# Editing a nanobody against a Shewanella helix-turn-helix protein

The target is a helix-turn-helix domain-containing protein from Shewanella.

Target sequence: MTDFGTRLRDERIKLGLSQTEFGGHGGVRKNTQSKYETNERAPDALYLAKVAKIGVDVQYVLTGEPRAEANEDVAELLAHWNRLNGAQRSILMMLITELTTNQNGFNK

Starting nanobody, numbered sequentially rather than by an antibody scheme: QVQLVESGGGLVQPGGRLRLSCAASGFIFSLYFLQWYRQSPGTERELVAAINPNGSSTDYGDSVKGRFTISRDNAKTTVYLEMNSLKPEDTATYYCSAFNSGSVYWGRGTQVTVSS

A model of the two together, with the target as the first chain:
Amino acid sequence: MTDFGTRLRDERIKLGLSQTEFGGHGGVRKNTQSKYETNERAPDALYLAKVAKIGVDVQYVLTGEPRAEANEDVAELLAHWNRLNGAQRSILMMLITELTTNQNGFNK
Amino acid sequence: QVQLVESGGGLVQPGGRLRLSCAASGFIFSLYFLQWYRQSPGTERELVAAINPNGSSTDYGDSVKGRFTISRDNAKTTVYLEMNSLKPEDTATYYCSAFNSGSVYWGRGTQVTVSS
Repeated sequence: MTDFGTRLRDERIKLGLSQTEFGGHGGVRKNTQSKYETNERAPDALYLAKVAKIGVDVQYVLTGEPRAEANEDVAELLAHWNRLNGAQRSILMMLITELTTNQNGFNK
Repeated sequence: QVQLVESGGGLVQPGGRLRLSCAASGFIFSLYFLQWYRQSPGTERELVAAINPNGSSTDYGDSVKGRFTISRDNAKTTVYLEMNSLKPEDTATYYCSAFNSGSVYWGRGTQVTVSS
């Protein structure tokens, strides 16, 4: 649905930076940044690595799929998961499996 | 509710130092890039420093590289900006920001004035 240039622009606007300022963090001038945002030119890996350092979600920009950590519900679940031992995780996975296969019922 | 509260600003002589703090609450701090921005009257806001969620990677604006250090303490949900060798051009309102692809939050700012 959205394209690469639009997603890159979205990230820049969320950061509150002009094309000049944002492009500078990526090592490019305003005109080049504008061409990336309109899909006239594709950035290279070095540019993407630089903007990743200021918080750009490069996975989202490239694929449209945000990193899992951008979803706070998923990240909170993972934080709880990391506190569990192996036995606790096994019990939790059994419960999750039951809940996701029988939403409103209990089957033996 | 989300809160980002900056402190540590003030008046300082050229060559001096300050340490800014930003206390955060209302979101999962360890998931966010933390950033310091600044803005002087009549200028565009600039990104001064950024630090990734676990603190292993930092980035700085060219004008402050080598003089400023960003750090974070995830246990205290606080991000810091250590400012050394301050110059009159560092005079600005400094803003704390928390960012990821899904959300951005801003503090209200703290004033830093370096008088020549």

All structures and outcomes described here come from computation, and none has been measured in the laboratory.

1. The first variant carries I28→D in the binder's CDR1, and its predicted affinity is lower than that of the starting design. I28 packs against E76 on a target helix, whereas the aspartate variant cannot be placed on the target with confidence. The edit removes a hydrophobic side chain and brings a negative charge toward a glutamate, so lost packing and repulsion are both plausible causes. The starting design remains the best design so far.

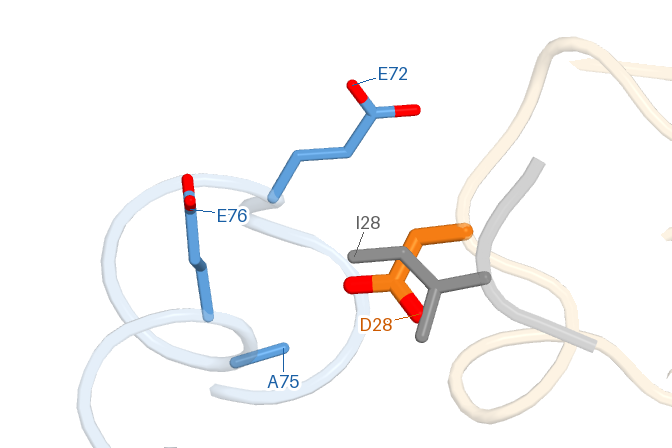
The edit I28→D near target E72, A75 and E76, with the old side chain in gray, the new one in orange and the target's residues in blue. Only one of the repeated predictions is pictured each time, with dashes for its possible hydrogen bonds; the text counts only contacts that most of the models share.

2. Two CDR3 edits, S101→N and G102→L, together give much lower predicted affinity. Binder S101 hydrogen-bonds to target E11, bonds through its backbone to K14 and rests against D57, while G102 only grazes target A70. The variant has no reliable modelled pose. Leucine may crowd the loop or restrict a turn that glycine allows, but the asparagine could also be responsible. Neither edit is kept.

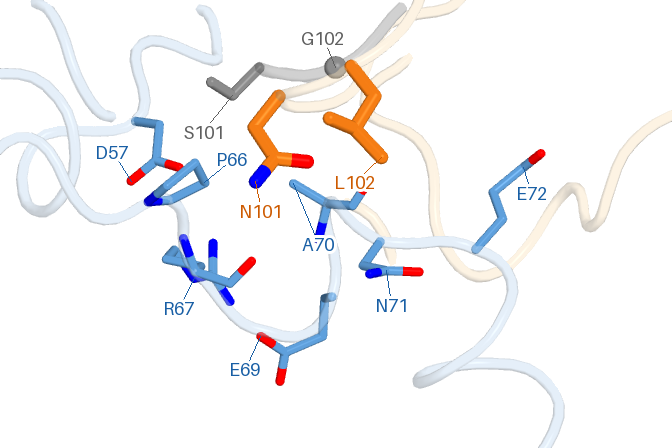
S101→N and G102→L, laid onto the earlier design's pose, near target D57, R67, A70 and E72.

3. Predicted affinity is also far lower with F33→G in CDR1 and F99→M in CDR3, and both are discarded. The two phenylalanines cover adjoining parts of the target: F33 lies against I54 and G55, and F99 against K14, L15 and G55. Without them, the binder's position becomes uncertain. Flat rings suit a surface where glycine leaves the backbone exposed, and removing both probably undermines that fit, although their separate effects cannot be read from this variant.

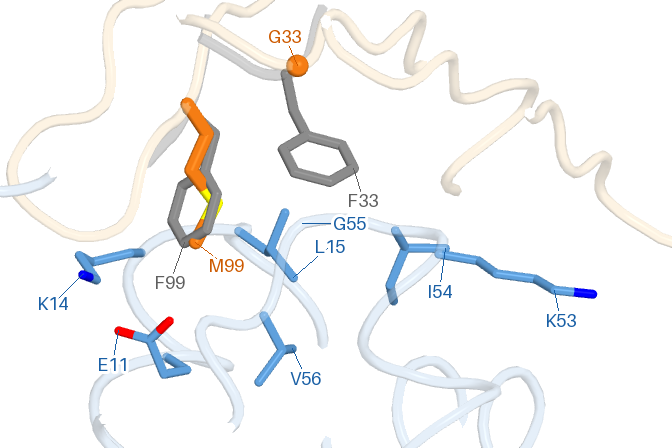
F33→G and F99→M beside target K14, L15, I54 and G55.

4. Combining Y32→A with F33→L in CDR1 lowers predicted affinity sharply. Binder Y32 both touches target E72 and hydrogen-bonds to it, and alanine has neither the reach nor the hydroxyl to do the same. Leucine keeps position 33 hydrophobic but presents a branched shape to target I54 and G55. No dependable pose emerges, and either edit could be the cause. The starting design stands.

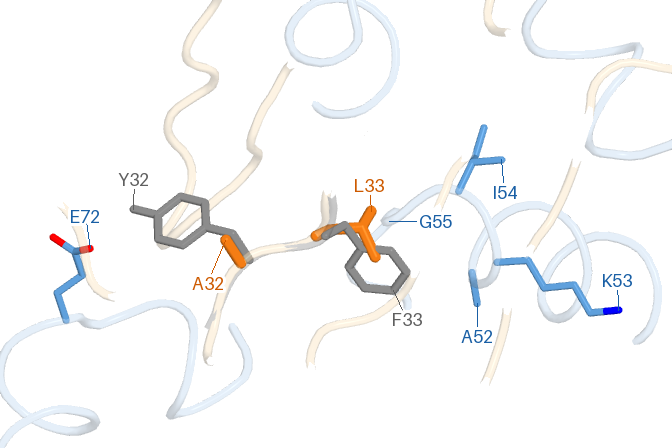
Y32→A and F33→L, laid onto the earlier design's pose, with target I54, G55 and E72.

5. With L34→M in CDR1 and S101→Y in CDR3, predicted affinity is higher. Binder position 34 makes no steady contact with the target as either residue. At position 101, tyrosine gives up the serine's hydrogen bond to target E11 but keeps the backbone bond to K14. Its ring extends the packing from D57 alone to G55, V56, D57, R67 and A70. Elsewhere, binder Y32 stops packing against E72, though it still hydrogen-bonds to it. The broader coverage by Y101 is the likeliest source of the gain, but an indirect effect of M34 cannot be excluded. Both edits are carried forward in the best design so far.

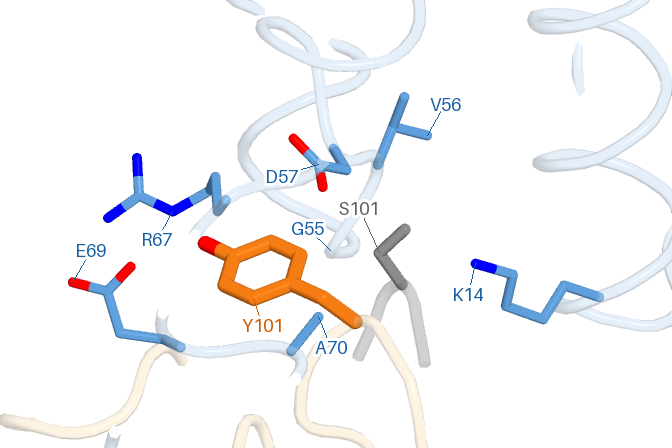
S101→Y among target K14, G55, V56, D57, R67 and A70.

6. The single CDR3 edit G102→W leaves predicted affinity far below that of the best design so far. Glycine only brushes target A70, and with tryptophan the complex is no longer modelled reliably. Leucine at this position was also part of a large loss in variant 2. Together these results suggest that the loop has little room here, or needs a backbone conformation that glycine adopts easily. G102 stays.

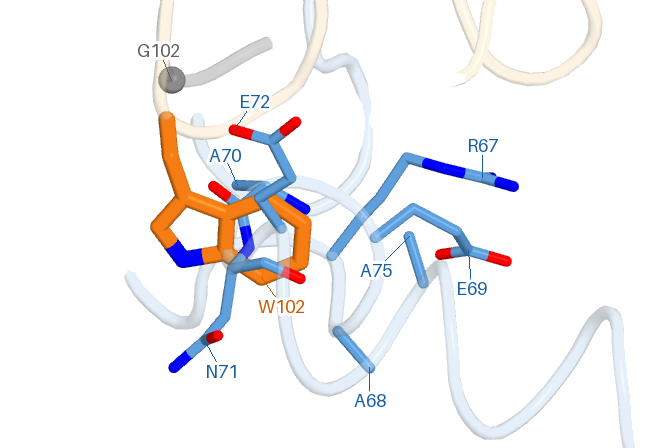
G102→W, laid onto the earlier design's pose, near target E69, A70, N71 and E72.

7. In CDR2, A50→I yields much lower predicted affinity and is dropped. The methyl group of binder A50 packs against target I54, while the isoleucine variant has no well-defined placement. A larger hydrophobic residue helps only where there is space to fill. Alanine may already fit snugly, with binder F33 and L47 also lying against I54.

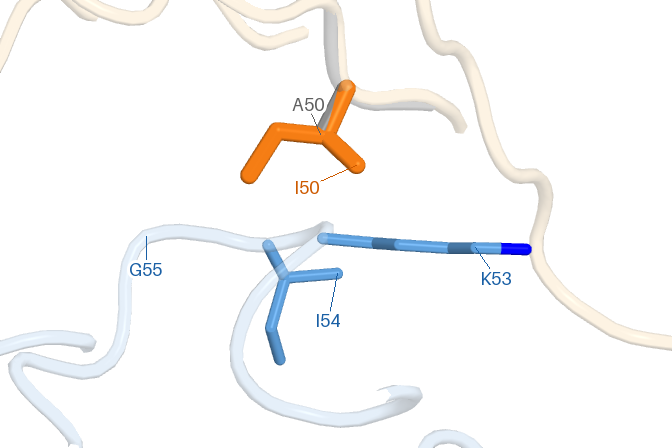
A50→I, laid onto the earlier design's pose, facing target K53, I54 and G55.

8. A steep drop in predicted affinity follows D59→T, also in CDR2. In the best design so far, binder D59 hydrogen-bonds to target H25 and packs against I54. The threonine variant gives no trustworthy pose. Threonine can form hydrogen bonds, but it is uncharged, has less reach and branches next to the backbone, so it probably cannot meet the histidine as the carboxylate does. D59 is retained.

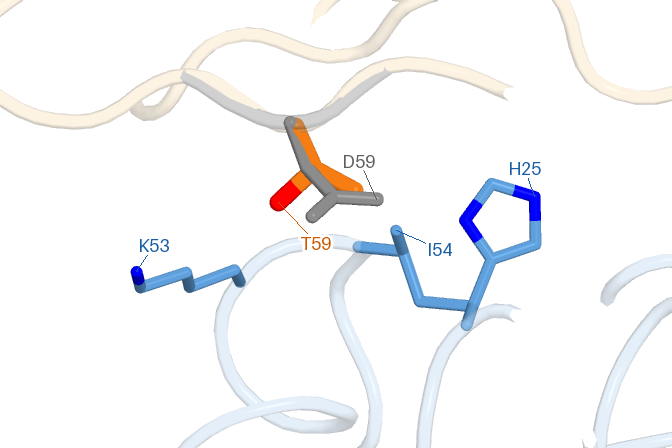
D59→T, laid onto the earlier design's pose, beside target H25, K53 and I54.

9. The next variant, A50→P, has far lower predicted affinity. Alanine's contact with target I54 again gives way to an uncertain binding arrangement. Proline is compact, but it constrains the backbone and lacks the amide hydrogen used in strand pairing. Read alongside variant 7, this suggests that position 50 needs both a small side chain and an undisturbed backbone. Alanine stays.

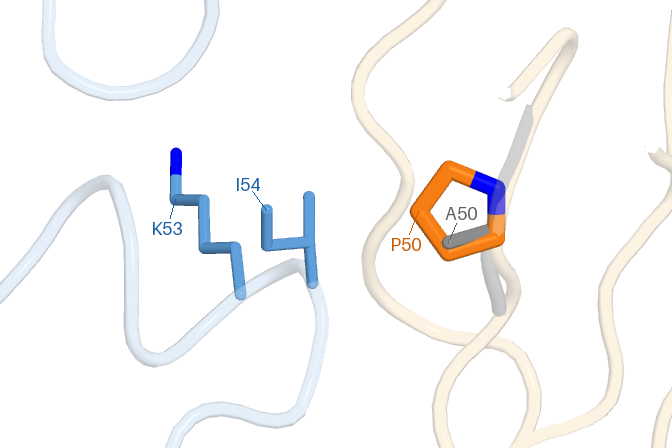
A50→P next to target K53 and I54.

10. Predicted affinity is much lower when the binder carries F33→R. The phenylalanine ring lies on target I54 and G55, and the arginine variant cannot be positioned with confidence. A long, positively charged side chain is probably a poor match for this nonpolar patch, which also adjoins target K53. The edit is not kept.

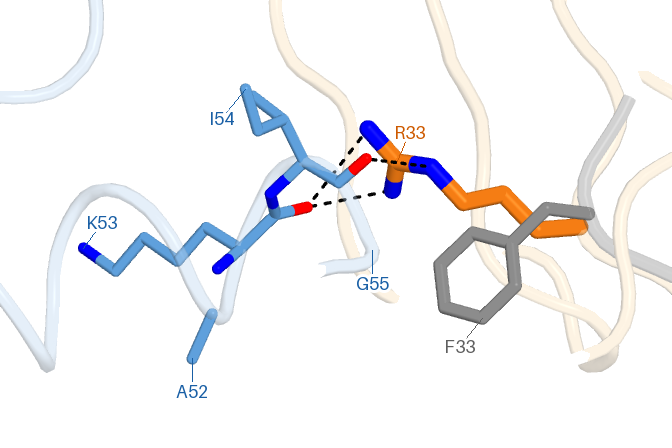
F33→R facing target A52, K53, I54 and G55.

11. Made on its own, F33→G lowers predicted affinity. The binder still has a modelled pose, but G33 makes no steady contact where the ring covered target I54 and G55. The framework contacts change too. Binder Y37 loses its hydrogen bond to the backbone of target L15. E44 replaces E46 as the binder glutamate lying against the like-charged target E21, and the backbone of binder R45 gains a hydrogen bond to E21. F33 thus appears to help seat the whole binder, and it is retained. The loss is smaller than with arginine, suggesting that an empty space is easier to tolerate here than an ill-fitting side chain.

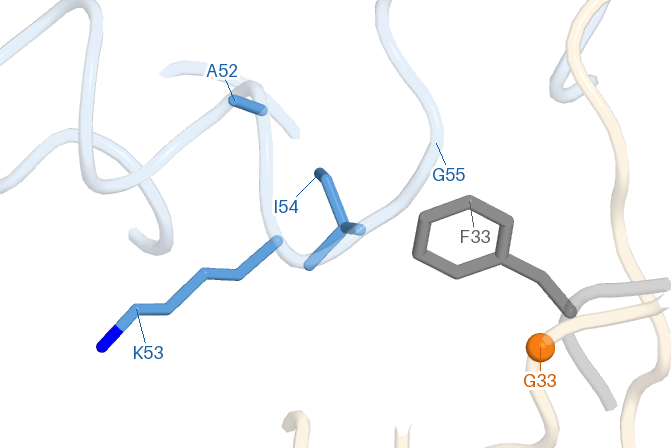
F33→G opposite target A52, K53, I54 and G55.

12. Pairing Y32→F in CDR1 with S57→T in CDR2 results in far lower predicted affinity. Phenylalanine lacks the hydroxyl through which binder Y32 hydrogen-bonds to target E72, while binder S57 has only a glancing contact with target K53. The variant has no dependable pose. Losing the polar partner for E72 is the more evident explanation and would also fit variant 4, but neither variant isolates position 32. Both edits are set aside.

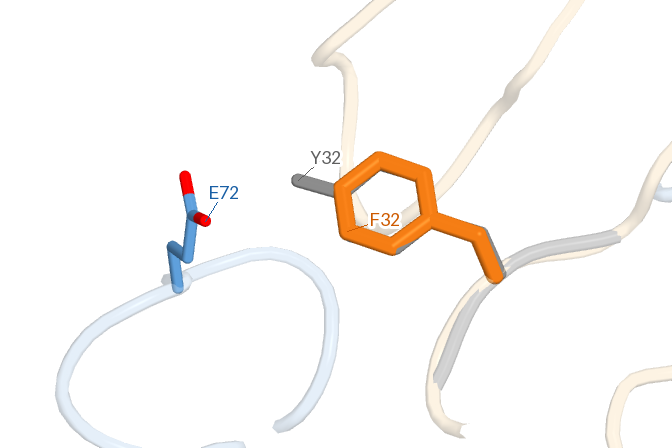
Y32→F, laid onto the earlier design's pose, near target E72.

13. Tested alone, F33→L brings a large fall in predicted affinity and is discarded. The ring's packing on target I54 and G55 is replaced by no reliably modelled interface, so hydrophobic character by itself is not enough. Leucine, like arginine, fares worse than glycine, which points to the flat shape of phenylalanine as the useful property. This edit could by itself account for the loss in variant 4.

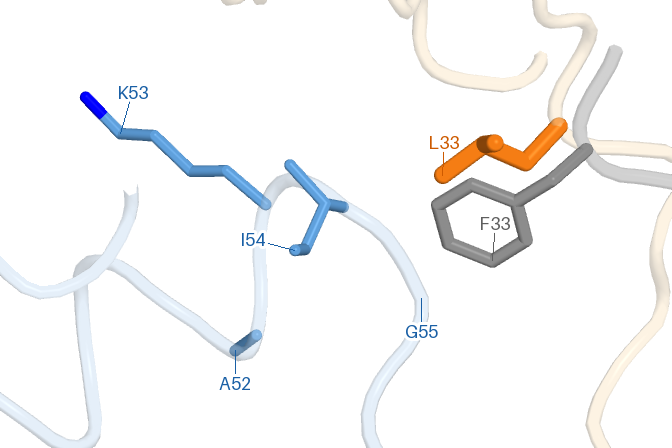
F33→L against target A52, K53, I54 and G55.

14. When F33→L is accompanied by Y105→F in CDR3, predicted affinity is again much lower than for the best design so far. Binder Y105 only skims target E72, whereas F33 packs on I54 and G55, and the variant's placement is uncertain. Since F33→L alone causes a large loss, the result says little about position 105, except that phenylalanine there does not compensate. Neither edit is carried forward.

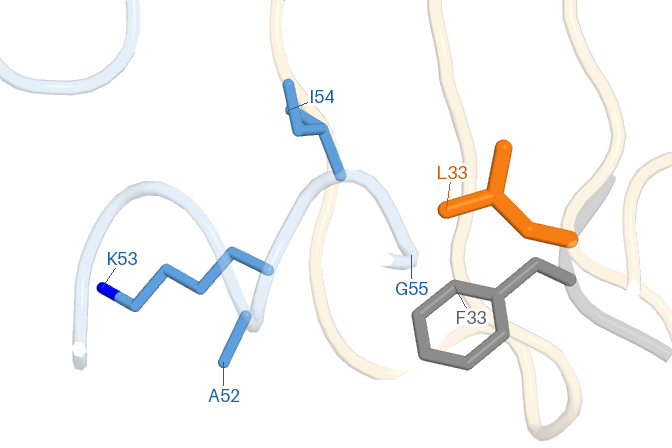
The F33→L edit of this variant, with target A52, K53, I54 and G55.

15. The CDR1 edit L31→M gives higher predicted affinity. In the best design so far, binder L31 packs against A75 and A79 on a target helix, and methionine touches the same residues. The contacts therefore do not explain the gain, though an unbranched, flexible side chain may settle more closely over these small alanines. The M31 variant becomes the best design so far.

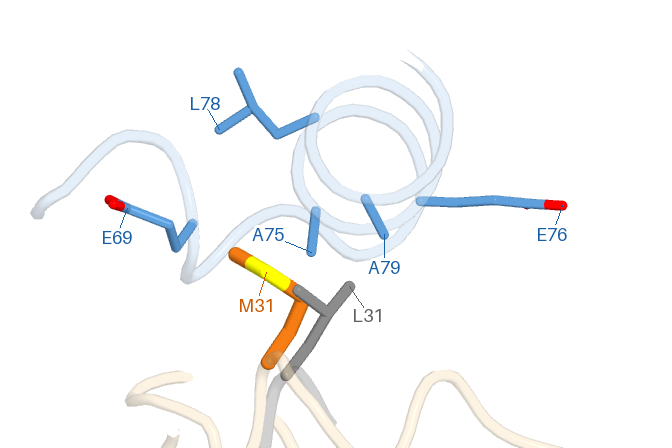
L31→M near target A75, E76, L78 and A79.

16. Predicted affinity is higher for the variant carrying F27→H in CDR1 and N54→D in CDR2. Binder F27 has no steady contact with the target, but histidine packs against target E76 and hydrogen-bonds to it. Binder position 54 makes no steady contact before or after the edit. Elsewhere, binder M31 gains packing on target L78, V104 on K14 and Y105 on E72, while S103 loses a hydrogen bond to E72. A ring that can donate a hydrogen bond suits a glutamate, making H27 the more likely contributor, although the edits are not tested separately. Both enter the best design so far.

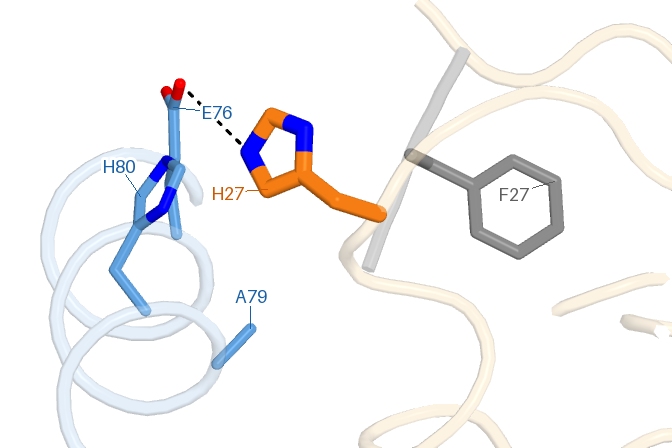
F27→H beside target E76, A79 and H80, with the old binder laid onto the new pose.

17. With Y32→R in CDR1, the variant surpasses the best design so far in predicted affinity. The tyrosine's hydrogen bond to target E72 becomes a salt bridge, while binder Y105 stops packing against that glutamate. Arginine offers both hydrogen-bond donors and an opposite charge, which probably explains the gain. This agrees with the losses in the variants carrying alanine or phenylalanine here, since neither side chain can bond to a carboxylate. The edit is kept.

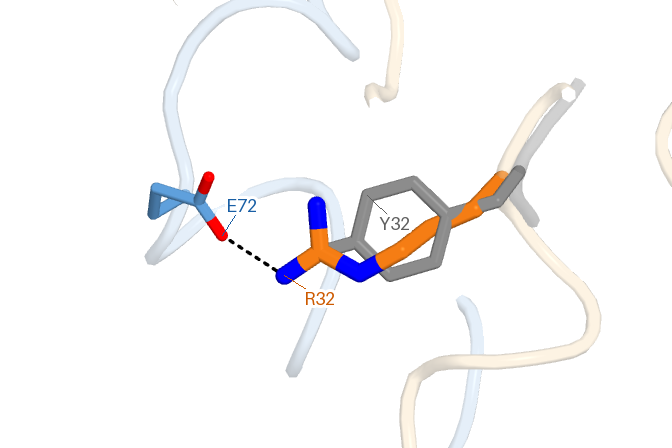
Y32→R facing target E72.

Variant 17 is the best design overall, with a confidently modelled interface and far higher predicted affinity than the starting design. It carries F27→H, L31→M, Y32→R, L34→M, N54→D and S101→Y.

Final nanobody sequence: QVQLVESGGGLVQPGGRLRLSCAASGHIFSMRFMQWYRQSPGTERELVAAINPDGSSTDYGDSVKGRFTISRDNAKTTVYLEMNSLKPEDTATYYCSAFNYGSVYWGRGTQVTVSS

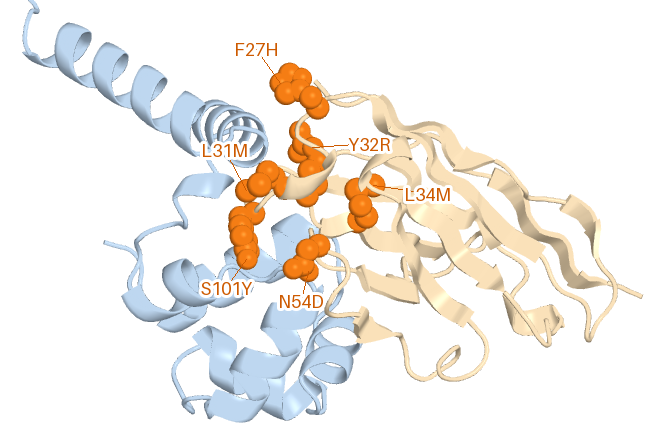
The whole final complex, with the target in pale blue, the binder in pale orange and the side chains that differ from the start as orange spheres.

The predictions favor a binder that fits closely around target I54 and G55. This calls for a flat aromatic ring at binder position 33, a small alanine at 50 and an aspartate at 59 that also bonds to target H25. Binder F99 covers target L15 and G55, and a broad tyrosine at 101 appears to suit the surface from G55 through D57 to R67 and A70. Binder Q35, Y37 and L47 add contacts around target I54, L15, L17 and H25, though no variant edits them.

Along the target helix from E72 to H80, the predictions favor polar partners for the glutamates and hydrophobic packing for the residues around them. In the final model, binder R32 forms a salt bridge with E72, H27 hydrogen-bonds to E76 and H80, and I28 and M31 together cover A75, L78 and A79. The changes to avoid, on these predictions, are a negative charge at binder position 28, replacing the ring at 33, a bulky residue or proline at 50, threonine at 59, a large side chain at 102 and, less certainly, a nonpolar residue at 32.